Scientist: The target is molybdenum-containing formylmethanofuran dehydrogenase 1 subunit C, from Candidatus Thorarchaeota, possibly one domain of it. The binder is an antibody Fv with a heavy chain (HC) and a light chain (LC).
Target: MSRVGVEALLTSGRTLKQGRAMELGKLGPEYLKEVGICEMDKVTLEALGIDEGDTVRVETIHGSVVVMSKIDRRADPGVVFIPCGPYANAVTGSDTEATGMPNFKGVSAQLFAAKGENVPDVKELLKQMVEGT
Starting HC and LC: VH: QVQLQQPGAELVKPGASVKLSCKASGYTFTYYAMHWVKQRPGRGLEWIGRIFPFNDYTKYNEKFKSKATLTVDKPSSTAYMQLSSLTSEDSAVYYCARNLSPYLYGMAYWGQGTTLTVSS VL: QAVVTQESALTTSPGETVTLTCRSSTGAITDDDDANWVQEKPDHLFTGLIGGTSNRVPGVPARFSGSLIGDKAALTITGAQTEDEAIYFCALSDTKNWVFGGGTKLTVL

Modelled complex:
């Protein structure tokens, strides 16, 4: 039996909050907190059966990552956003780090509730990316 | 490379309806919201609404809810705006504009606009 | 409904730095207002410049930058050129709507 998630279109971009957090230290706890999130509308949260702040697994053809859910009042149903950074890189297959050009492209994704899983730290994330090949 | 092609002009009579088109090319049509904007001389720009072709979800400026209907034809990569019960107040240039990202960061790529004239 | 206010006109010279501002009647502009800057040239040629406060649209010259300054959104042109003479609109998003400012006519002499 196959697992079927909530379908979404994933995008990424830089936020002002992550820029200020990066000034305090790249890969520091404030930076990782600002980029280890997935923003979505309330309808998508309800379809996942989660509340804001619960973890969500985002899967694409490029990979999979667990991040913290957050409400974005501007999002339409069916769209989600992960800030540029190492978490977004895991699922977009492109360089979304602070110095690269944002490409603004959408990537097809499946979303799953991930209650009981934690947002990985950078070491865990890099290990998963290397081993997933 | 992103291109939004609109007819240059439409002439219609009061009380009629019109369906304005916006043919998109150079990108994956269903992945980006399409906005519609009205411009009248001396009146600036008014946002009419947007449609997300991925799932046809729409948002409207409340002012235009009873005037405009936004649709898409996915096979032809074409967005449409129907304007109903036309009056002289509807004479304007109408633009389609694609969002920069799927739903964030606003109107980045604009069509050249269709000049609608409502006249007897 | 917010009223978005911009300078009606500004004049600069080639090579100078000029900053256009955008103010909301409802309070300080934040990243959540998704500030969008658009350039209009004759005849009805609209070009998006900046979205999400500071994200430059691909292909837009690096002399254009967006930021928040105090309570306002700002478009800065560093080293203005004669072809930058145009009308510049700011737009802000809320939960229901996008609202355009009245536009700033920039003259480059």
């Amino acid at each position: 039996m196959s697992r079927v998630g909530v379908e979404a279109l994933l995008t990424s971009g830089r936020t002002l909050k992550q820029g200020r957090a990066m000034e305090l230290g790249k890969l520091g706890p404030e930076y990782l907190k600002e980029v280890g999130i997935c923003e979505m509308d309330k309808v998508t949260l309800e379809a996942l059966g989660i509340d804001e702040g619960d973890t969500v697994r985002v899967e694409t053809i490029h990979g999979s990552v667990v991040v913290m859910s957050k409400i974005d009042r501007r999002a339409d149903p069916g769209v989600v956003f992960i800030p540029c950074g190492p978490y977004a890189n895991a699922v977009t297959g492109s360089d979304t780090e602070a110095t690269g050009m944002p490409n603004f492209k959408g990537v097809s994704a499946q979303l799953f509730a991930a209650k009981g899983e934690n947002v990985p730290d950078v070491k865990e994330l890099l290990k998963q990316m290397v081993e997933g090949t | 490379q992103v291109q939004l092609q609109q007819p240059g002009a439409e002439l219609v009579k009061p009380g009629a309806s019109v369906k304005l088109s916006c043919k998109a090319s150079g990108y994956t049509f269903t992945y980006y919201a399409m906005h519609w904007v009205k411009q009248r001389p001396g009146r600036g720009l008014e946002w009419i609404g947007r449609i997300f072709p991925f799932n046809d979800y729409t948002k409207y400026n409340e002012k235009f809810k009873s005037k405009a209907t936004l649709t898409v034809d996915k096979p032809s990569s074409t967005a449409y705006m129907q304007l109903s019960s036309l009056t002289s107040e509807d004479s304007a240039v109408y633009y389609c504009a694609r969002n920069l990202s799927p739903y964030l960061y606003g109107m980045a790529y604009w069509g050249q606009g269709t000049t609608l004239t409502v006249s007897s | 409904q917010a009223v978005v206010t911009q300078e009606s006109a500004l004049t600069t010279s080639p090579g100078e730095t000029v900053t256009l501002t955008c103010r909301s009647s409802t309070g300080a502009i934040t990243d959540d207002d998704d500030a969008n800057w658009v350039q209009e040239k004759p005849d009805h040629l609209f070009t998006g410049l900046i979205g999400g406060t500071s994200n430059r649209v691909p292909g837009v010259p690096a002399r254009f930058s967006g930021s928040l300054i105090g309570d306002k959104a700002a478009l800065t042109i560093t080293g203005a050129q004669t072809e930058d003479e145009a009308i510049y609109f700011c737009a802000l998003s809320d939960t229901k709507n996008w609202v355009f400012g009245g536009g700033t006519k920039l003259t480059v002499l």
How does the starting design sit, and how far can I trust that?

Colleague: Everything here, poses and rankings alike, comes out of a structure prediction model; no experiment has tested any of it. Residues are numbered straight along each chain, and any residue I name without HC or LC belongs to the target.

In the model, HC does most of the work. Tyr31 in CDR-H1 and Phe52 and Phe54 in CDR-H2 gather around Leu9. HC Arg50 and HC Lys59 form salt bridges with Asp76, and HC Tyr57 lies against Asp76 and Pro77. In CDR-H3, HC Tyr103 reaches a pocket lined by Thr11, Val79 and Phe81. LC touches the edge, mainly at Leu16, Arg73 and Phe104.

Each round puts its swaps on the reference, the best design so far. Only a variant predicted to bind more strongly replaces it.

Scientist: Round 1 has HC leucine 100 to alanine, in CDR-H3, and LC aspartate 31 to glutamate, in CDR-L1. Pick the right word for the variant's predicted binding: stronger or weaker?

Colleague: Neither; it is predicted about equal, and the reference stays. HC Leu100 rests on Phe104, and the smaller alanine still does. LC Asp31 touches Leu16 and its side chain hydrogen-bonds to that residue's backbone. Glutamate keeps the touch but loses that bond, while its own backbone bonds to Arg74. The trade seems roughly even.

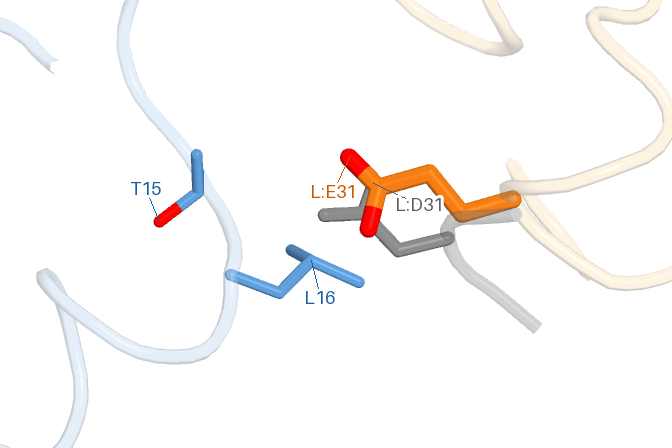
LC aspartate 31 to glutamate near target residues Thr15 and Leu16, with the old side chain gray, the new one orange and the target blue. These views use one predicted model apiece and draw its polar contacts as dashes; the description keeps to bonds found in a majority of the models.

Scientist: Round 2 pairs HC serine 101 to leucine, in CDR-H3, with LC aspartate 31 to serine. What consequence does that have for binding?

Colleague: Predicted binding becomes weaker, so the reference is kept. HC Ser101 sits against Phe104; leucine leaves it and only grazes Pro102. LC serine still touches Leu16 but drops the hydrogen bond. Elsewhere, HC Lys59 loses its salt bridge with Asp76, and HC Tyr103 loses Thr11 and its hydrogen bond to Asp72. Perhaps the bulkier leucine disturbs CDR-H3, though the two swaps aren't separated.

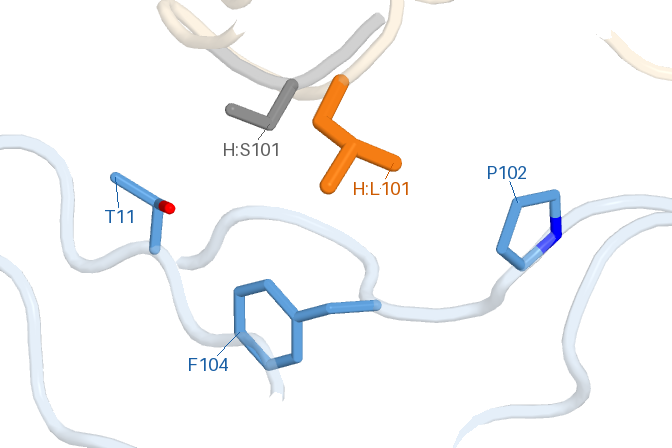
HC serine 101 to leucine near target residues Thr11, Pro102 and Phe104.

Scientist: Round 3 is all LC: aspartate 31 to glutamate again, now with threonine 95 to serine in CDR-L3. What would you expect that to do to the strength of binding, if anything?

Colleague: Probably nothing, by the prediction; the reference doesn't change. This time the glutamate keeps its side-chain bond to the Leu16 backbone, touches Thr15 as well, and bonds to Arg74 through its own backbone. The smaller serine 95 mostly lets go of Arg73. LC Lys96 picks up Arg74 and Ala75, while HC Lys59 loses Asp76. Gains and losses appear to cancel.

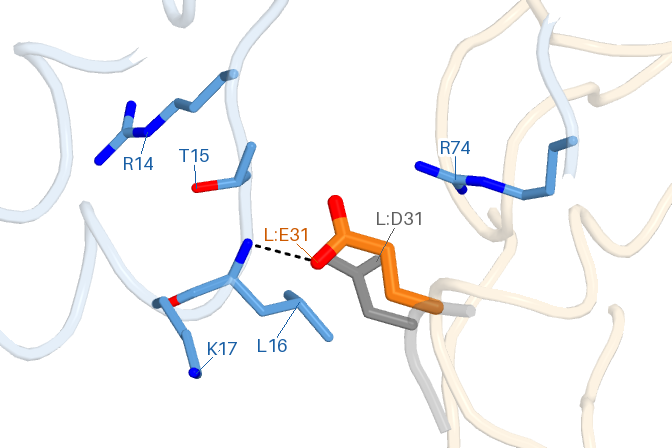
LC aspartate 31 to glutamate near target residues Arg14, Thr15, Leu16, Lys17 and Arg74.

Scientist: Round 4 has LC aspartate 31 to valine and, in CDR-L2, LC serine 54 to alanine. Stronger or weaker?

Colleague: Neither; the model puts it about equal, and the reference stands. Valine can't make the aspartate's side-chain hydrogen bond, but it still rests on Leu16, and its backbone bonds to Arg74. LC Ser54 only brushes Leu16, and alanine makes no steady contact. An uncharged, greasy side chain at LC 31 seems tolerable beside a leucine.

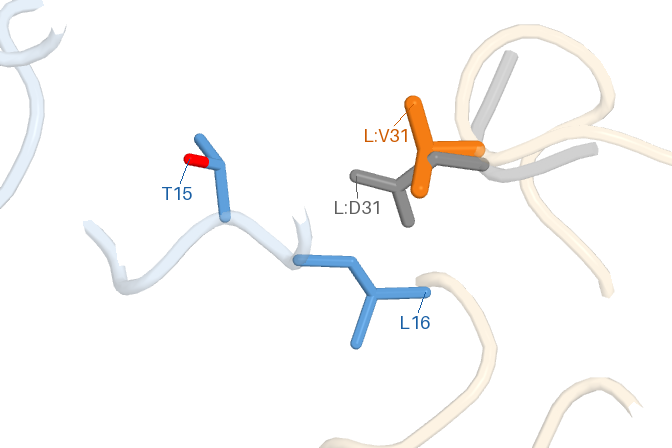
LC aspartate 31 to valine near target residues Thr15 and Leu16.

Scientist: Round 5 puts lysine at two positions: HC tyrosine 57, in CDR-H2, and LC aspartate 34, in CDR-L1. What is the consequence for binding?

Colleague: Binding is predicted to become weaker, and the swaps are dropped. HC Tyr57 lies across Asp76 and Pro77; the lysine has only a glancing touch on Asp76, despite the opposite charge. LC Asp34 is lightly against Arg74, and its lysine lightly against Asp72. HC Lys59 and HC Tyr103 also lose their bonds to Asp76 and Asp72. One likely factor is the lost aromatic surface at HC 57, but LC 34 changed too.

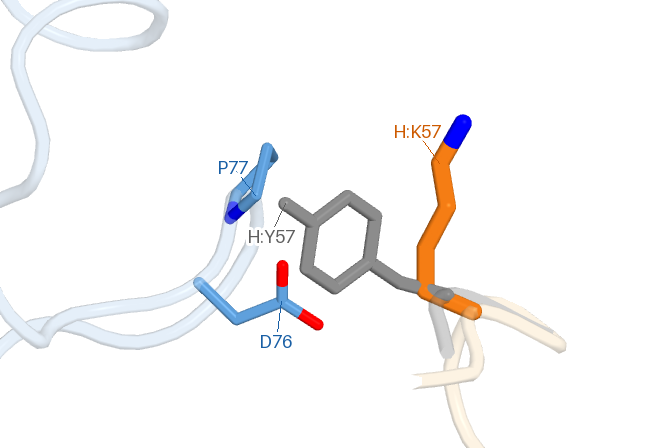
HC tyrosine 57 to lysine near target residues Asp76 and Pro77.

Scientist: Round 6 has HC tyrosine 31 to aspartate and HC phenylalanine 54 to tyrosine. What would you expect from the pair?

Colleague: Probably no change in strength, on the prediction, so the reference remains. HC Tyr31 covers Leu9 and Gly106; aspartate keeps only Leu9. HC tyrosine 54 holds Leu9 as phenylalanine did, and HC Phe52 loses it. The contacts alone would suggest some harm. Perhaps the aromatic ring kept at HC 54 helps, but the pair can't show that.

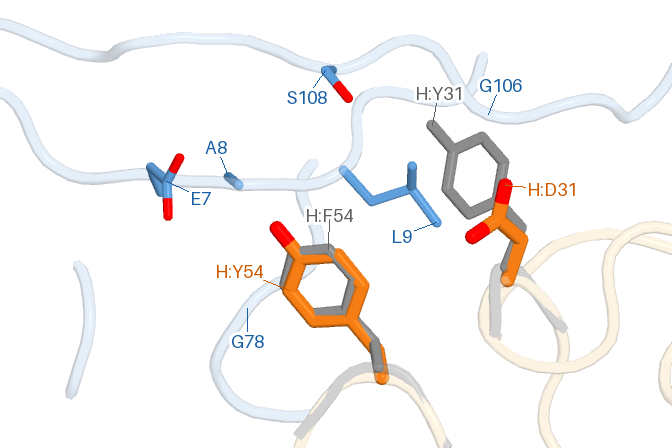
HC phenylalanine 54 to tyrosine and HC tyrosine 31 to aspartate near target residues Glu7, Ala8, Leu9, Gly78, Gly106 and Ser108.

Scientist: Round 7 has HC phenylalanine 52 to tyrosine, in CDR-H2, and LC aspartate 31 to asparagine. Pick a word: stronger or weaker?

Colleague: Weaker, and by a large margin in the prediction; the reference holds. HC Phe52 touches both Leu9 and Val79, and tyrosine keeps only Val79. LC asparagine loses Leu16 and has just a backbone bond to Arg74. HC Lys59 and LC Pro58 lose contacts as well. The added hydroxyl may sit poorly among greasy target residues, though LC 31 changed alongside it.

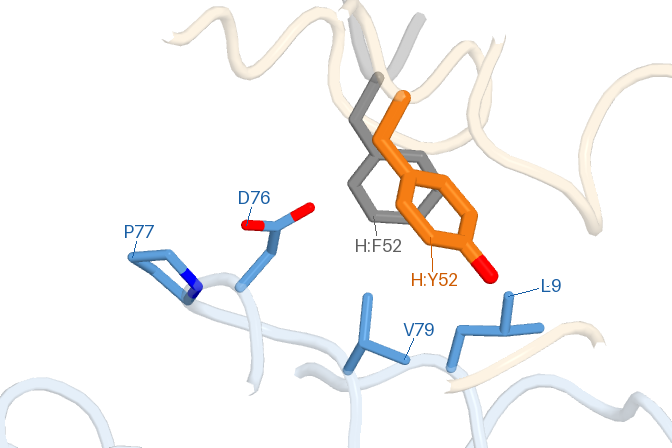
HC phenylalanine 52 to tyrosine near target residues Leu9, Asp76, Pro77 and Val79.

Scientist: Round 8 has HC tyrosine 105 to arginine, in CDR-H3, and LC aspartate 94 to asparagine, in CDR-L3. What consequence for binding?

Colleague: Binding becomes stronger in the prediction, so both swaps carry forward into a new reference. HC Tyr105 touches Phe104 and hydrogen-bonds to the Arg14 backbone. The arginine instead lies along Arg74 and bonds to its backbone. The whole pose shifts, giving up HC Tyr32's bond to Phe104, HC Lys59's salt bridge and HC Leu100's contact. LC 94 touches nothing steadily before or after. The arginine's long polar side chain may suit the new pose, but the pair is untested apart.

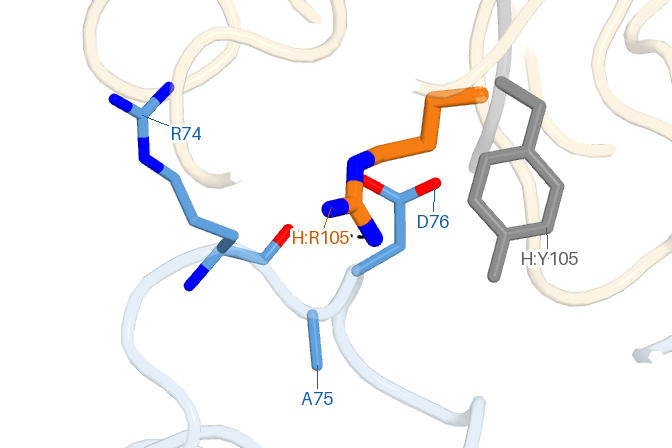
HC tyrosine 105 to arginine near target residues Arg74, Ala75 and Asp76, with the old binder laid onto the new pose.

Scientist: Round 9, on that new reference, has HC tyrosine 57 to asparagine and HC proline 102 to lysine, in CDR-H3. What would you expect it to do?

Colleague: Probably weaken binding a great deal, so the reference stays. In the reference, HC Tyr57 rests on Pro77 and HC Pro102 on Lys105. The model can't place the variant reliably, so its new contacts can't be read. A charge may suit HC 102 poorly, but asparagine at HC 57 could equally be to blame.

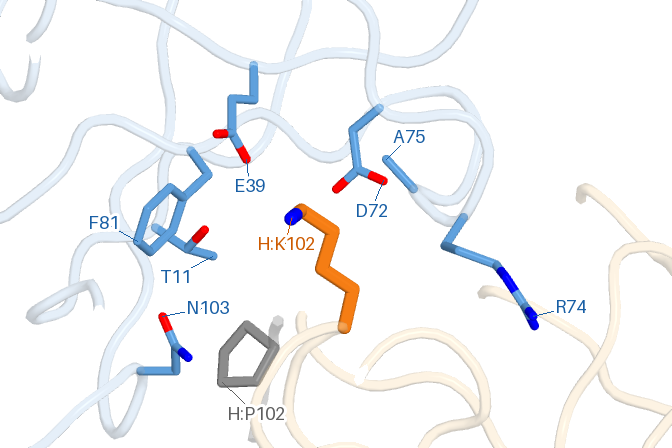
HC proline 102 to lysine near target residues Thr11, Glu39, Asp72, Arg74, Ala75, Phe81 and Asn103, with the variant laid onto the earlier design's pose.

Scientist: Round 10 has HC phenylalanine 54 to leucine and LC aspartate 33 to glutamine, in CDR-L1. Stronger or weaker?

Colleague: Much weaker, as predicted, and neither swap is kept. Yet leucine touches the same Glu7, Ala8 and Leu9 as phenylalanine, and LC 33 has no steady contact either way. Several HC neighbors even gain contacts, while HC Tyr31 loses Gly106. The contact list doesn't explain so large a drop; losing the aromatic ring is one possibility.

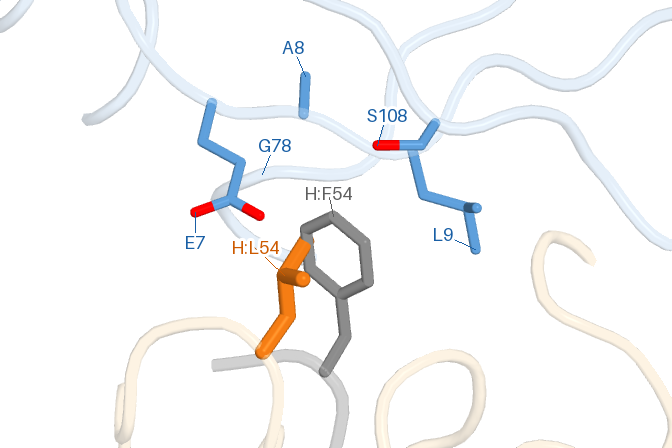
HC phenylalanine 54 to leucine near target residues Glu7, Ala8, Leu9, Gly78 and Ser108.

Scientist: Round 11 puts tryptophan at both HC tyrosine 31 and HC tyrosine 57. What does that do to binding?

Colleague: Predicted binding becomes weaker, and the reference is unchanged. The contacts actually grow: tryptophan 31 adds Lys105 to Leu9 and Gly106, and tryptophan 57 spreads from Pro77 over Val6, Val43, Thr44, Ala47 and Gly78. But the pose moves, HC Asn55 loses its bond to the Pro77 backbone, and HC Tyr103 loses Thr11. The extra bulk may cost more in fit than it gains in surface.

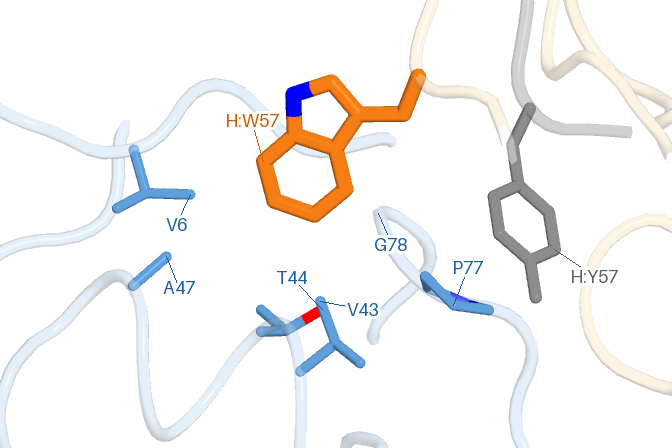
HC tyrosine 57 to tryptophan near target residues Val6, Val43, Thr44, Ala47, Pro77 and Gly78.

Scientist: Round 12 brings back HC phenylalanine 54 to leucine, now with LC asparagine 94 to arginine. What would you expect?

Colleague: Probably weaker binding, by the prediction; the reference stays. Here the leucine keeps Leu9 but loses Glu7 and Ala8. LC 94 still touches nothing steadily. Leucine at HC 54 has now come with a predicted loss beside two different LC swaps, which points toward the aromatic ring mattering, without isolating it.

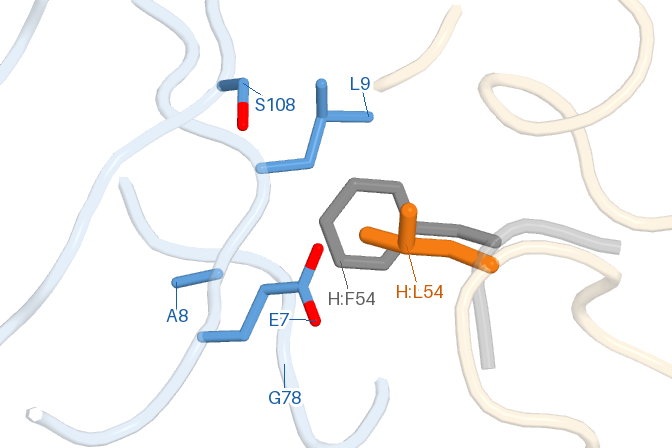
HC phenylalanine 54 to leucine near target residues Glu7, Ala8, Leu9, Gly78 and Ser108.

Scientist: Round 13 stays on LC: aspartate 33 to asparagine and serine 93 to threonine, in CDR-L1 and CDR-L3. Stronger or weaker?

Colleague: Neither; predicted about equal, with no change of reference. None of these side chains, old or new, has a steady contact with the target. Small swaps away from the interface would be expected to matter little.

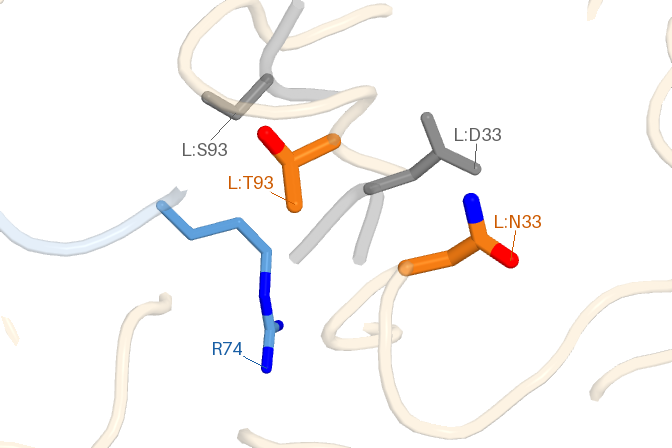
LC aspartate 33 to asparagine and LC serine 93 to threonine near target residue Arg74.

Scientist: Round 14 has HC tyrosine 31 to phenylalanine and HC alanine 33 to serine, both in CDR-H1. What consequence for binding?

Colleague: Binding becomes stronger, according to the model, and both swaps join the reference. Phenylalanine touches Leu9 and Gly106 just as tyrosine did, without the hydroxyl. HC Ala33 has no steady contact, and serine comes just within reach of Asp76. A purely greasy ring may suit Leu9 better, but the contacts hardly change, and the serine could contribute.

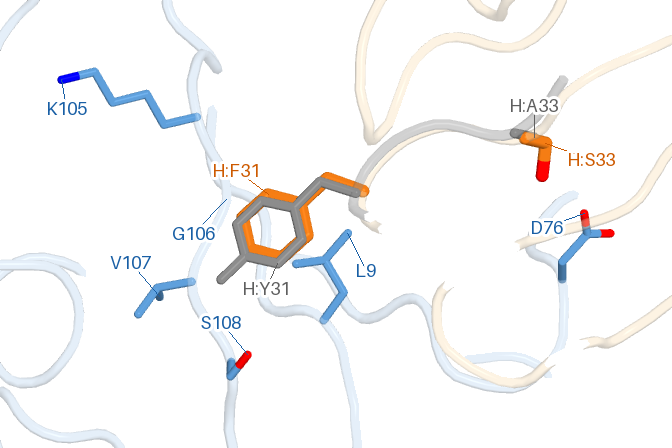
HC tyrosine 31 to phenylalanine and HC alanine 33 to serine near target residues Leu9, Asp76, Lys105, Gly106, Val107 and Ser108.

Scientist: Round 15, on the updated reference, has HC tyrosine 103 to arginine and HC leucine 104 to isoleucine, both in CDR-H3. What would you expect?

Colleague: Probably weaker binding, on the prediction, so the reference stands. HC Tyr103 fills in against Thr11 and Phe81. Arginine keeps Phe81 and gains salt bridges with Glu39 and Asp72, but it also sits near Arg74, which has the same charge. HC 104 makes only slight contact either way. That repulsion, plus the lost ring, may outweigh the salt bridges.

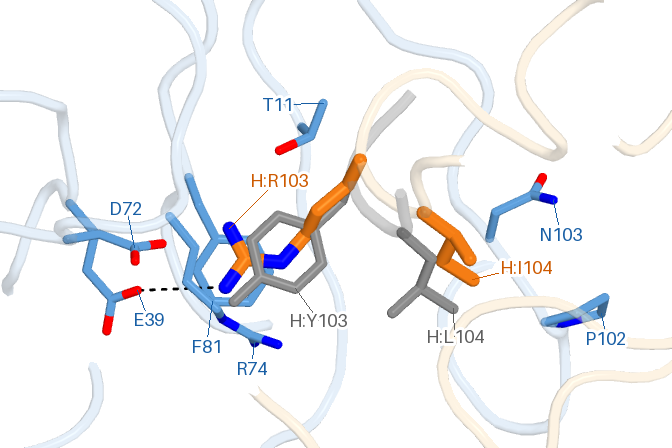
HC tyrosine 103 to arginine and HC leucine 104 to isoleucine near target residues Thr11, Glu39, Asp72, Arg74, Phe81, Pro102 and Asn103.

Scientist: Round 16 has HC phenylalanine 31 to valine and HC proline 102 to glutamate. Stronger or weaker?

Colleague: Far weaker in the prediction, and the reference is retained. Valine holds Leu9 but loses Gly106. HC Pro102 lightly touches several residues, including Leu9 and Val79; glutamate trades them for a hydrogen bond to the Lys105 backbone. HC Tyr103 also loses Thr11. A charge at HC 102 may again be a poor match for greasy surroundings, though valine may share the blame.

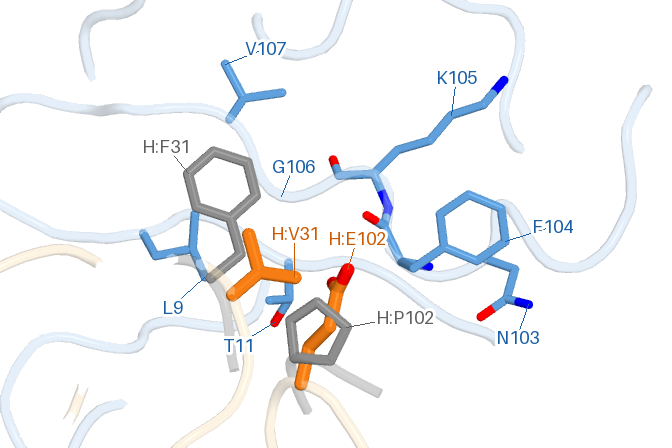
HC proline 102 to glutamate and HC phenylalanine 31 to valine near target residues Leu9, Thr11, Asn103, Phe104, Lys105, Gly106 and Val107.

Scientist: Round 17 has HC phenylalanine 31 to leucine and HC tyrosine 57 to proline. What happens to binding?

Colleague: It becomes far weaker, as predicted, and the reference stays. The swaps replace the rings that cover Leu9 and Gly106 at HC 31, and Asp76 and Pro77 at HC 57. The model finds no pose it trusts, so there are no new contacts to compare. Losing two aromatic residues at once is a plausible reason, but their shares can't be separated.

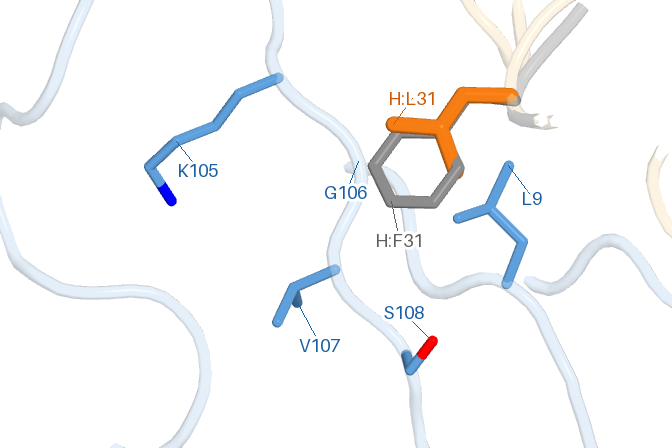
HC phenylalanine 31 to leucine near target residues Leu9, Lys105, Gly106, Val107 and Ser108.

Scientist: So which design is the overall best?

Colleague: The round 14 design, predicted to bind far more strongly than the start. It carries four swaps: HC tyrosine 31 to phenylalanine, HC alanine 33 to serine, HC tyrosine 105 to arginine and LC aspartate 94 to asparagine.
Final HC and LC: VH: QVQLQQPGAELVKPGASVKLSCKASGYTFTFYSMHWVKQRPGRGLEWIGRIFPFNDYTKYNEKFKSKATLTVDKPSSTAYMQLSSLTSEDSAVYYCARNLSPYLRGMAYWGQGTTLTVSS VL: QAVVTQESALTTSPGETVTLTCRSSTGAITDDDDANWVQEKPDHLFTGLIGGTSNRVPGVPARFSGSLIGDKAALTITGAQTEDEAIYFCALSNTKNWVFGGGTKLTVL

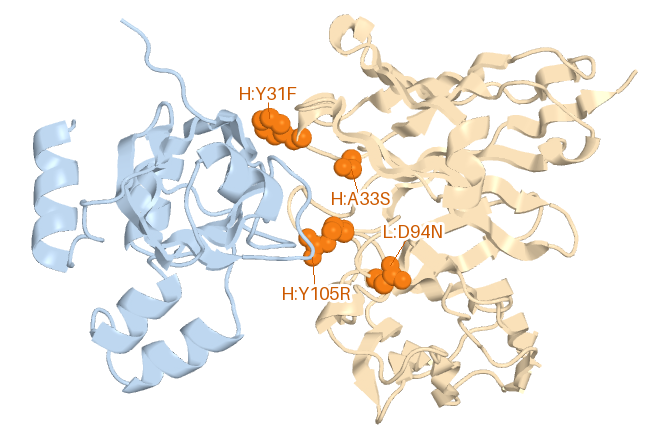
The whole final complex, with the target pale blue, the binder pale orange and the side chains that differ from the start shown as orange spheres.

Scientist: What does this target want from a binder?

Colleague: The predictions favor aromatic side chains on HC around Leu9. Phenylalanine is the best seen at HC 31, although aspartate there came out even in one pair. At HC 52, phenylalanine is favored over tyrosine; at HC 54, phenylalanine or tyrosine looks safer than leucine. Tyrosine is favored at HC 57, where lysine, asparagine, tryptophan and proline all came with losses, and at HC 103, in the pocket by Thr11 and Phe81. Every one of those swaps had a partner, so these are leanings.

For polar contacts, HC Arg50 pairs with Asp76, HC Asn55 bonds to the Pro77 backbone, and LC Asp32 and LC Asp34 pair with Arg74. Arginine at HC 105 is favored too, even close to Arg74. HC Lys59's salt bridge seems dispensable, since the first improvement lost it.

The predictions advise against a charge at HC 102, leucine at HC 101, and extra bulk at HC 31 and 57 together. LC 31 is forgiving: glutamate and valine came out even, while serine and asparagine fell only alongside HC swaps. And more contacts don't guarantee stronger predicted binding, as the double tryptophan shows.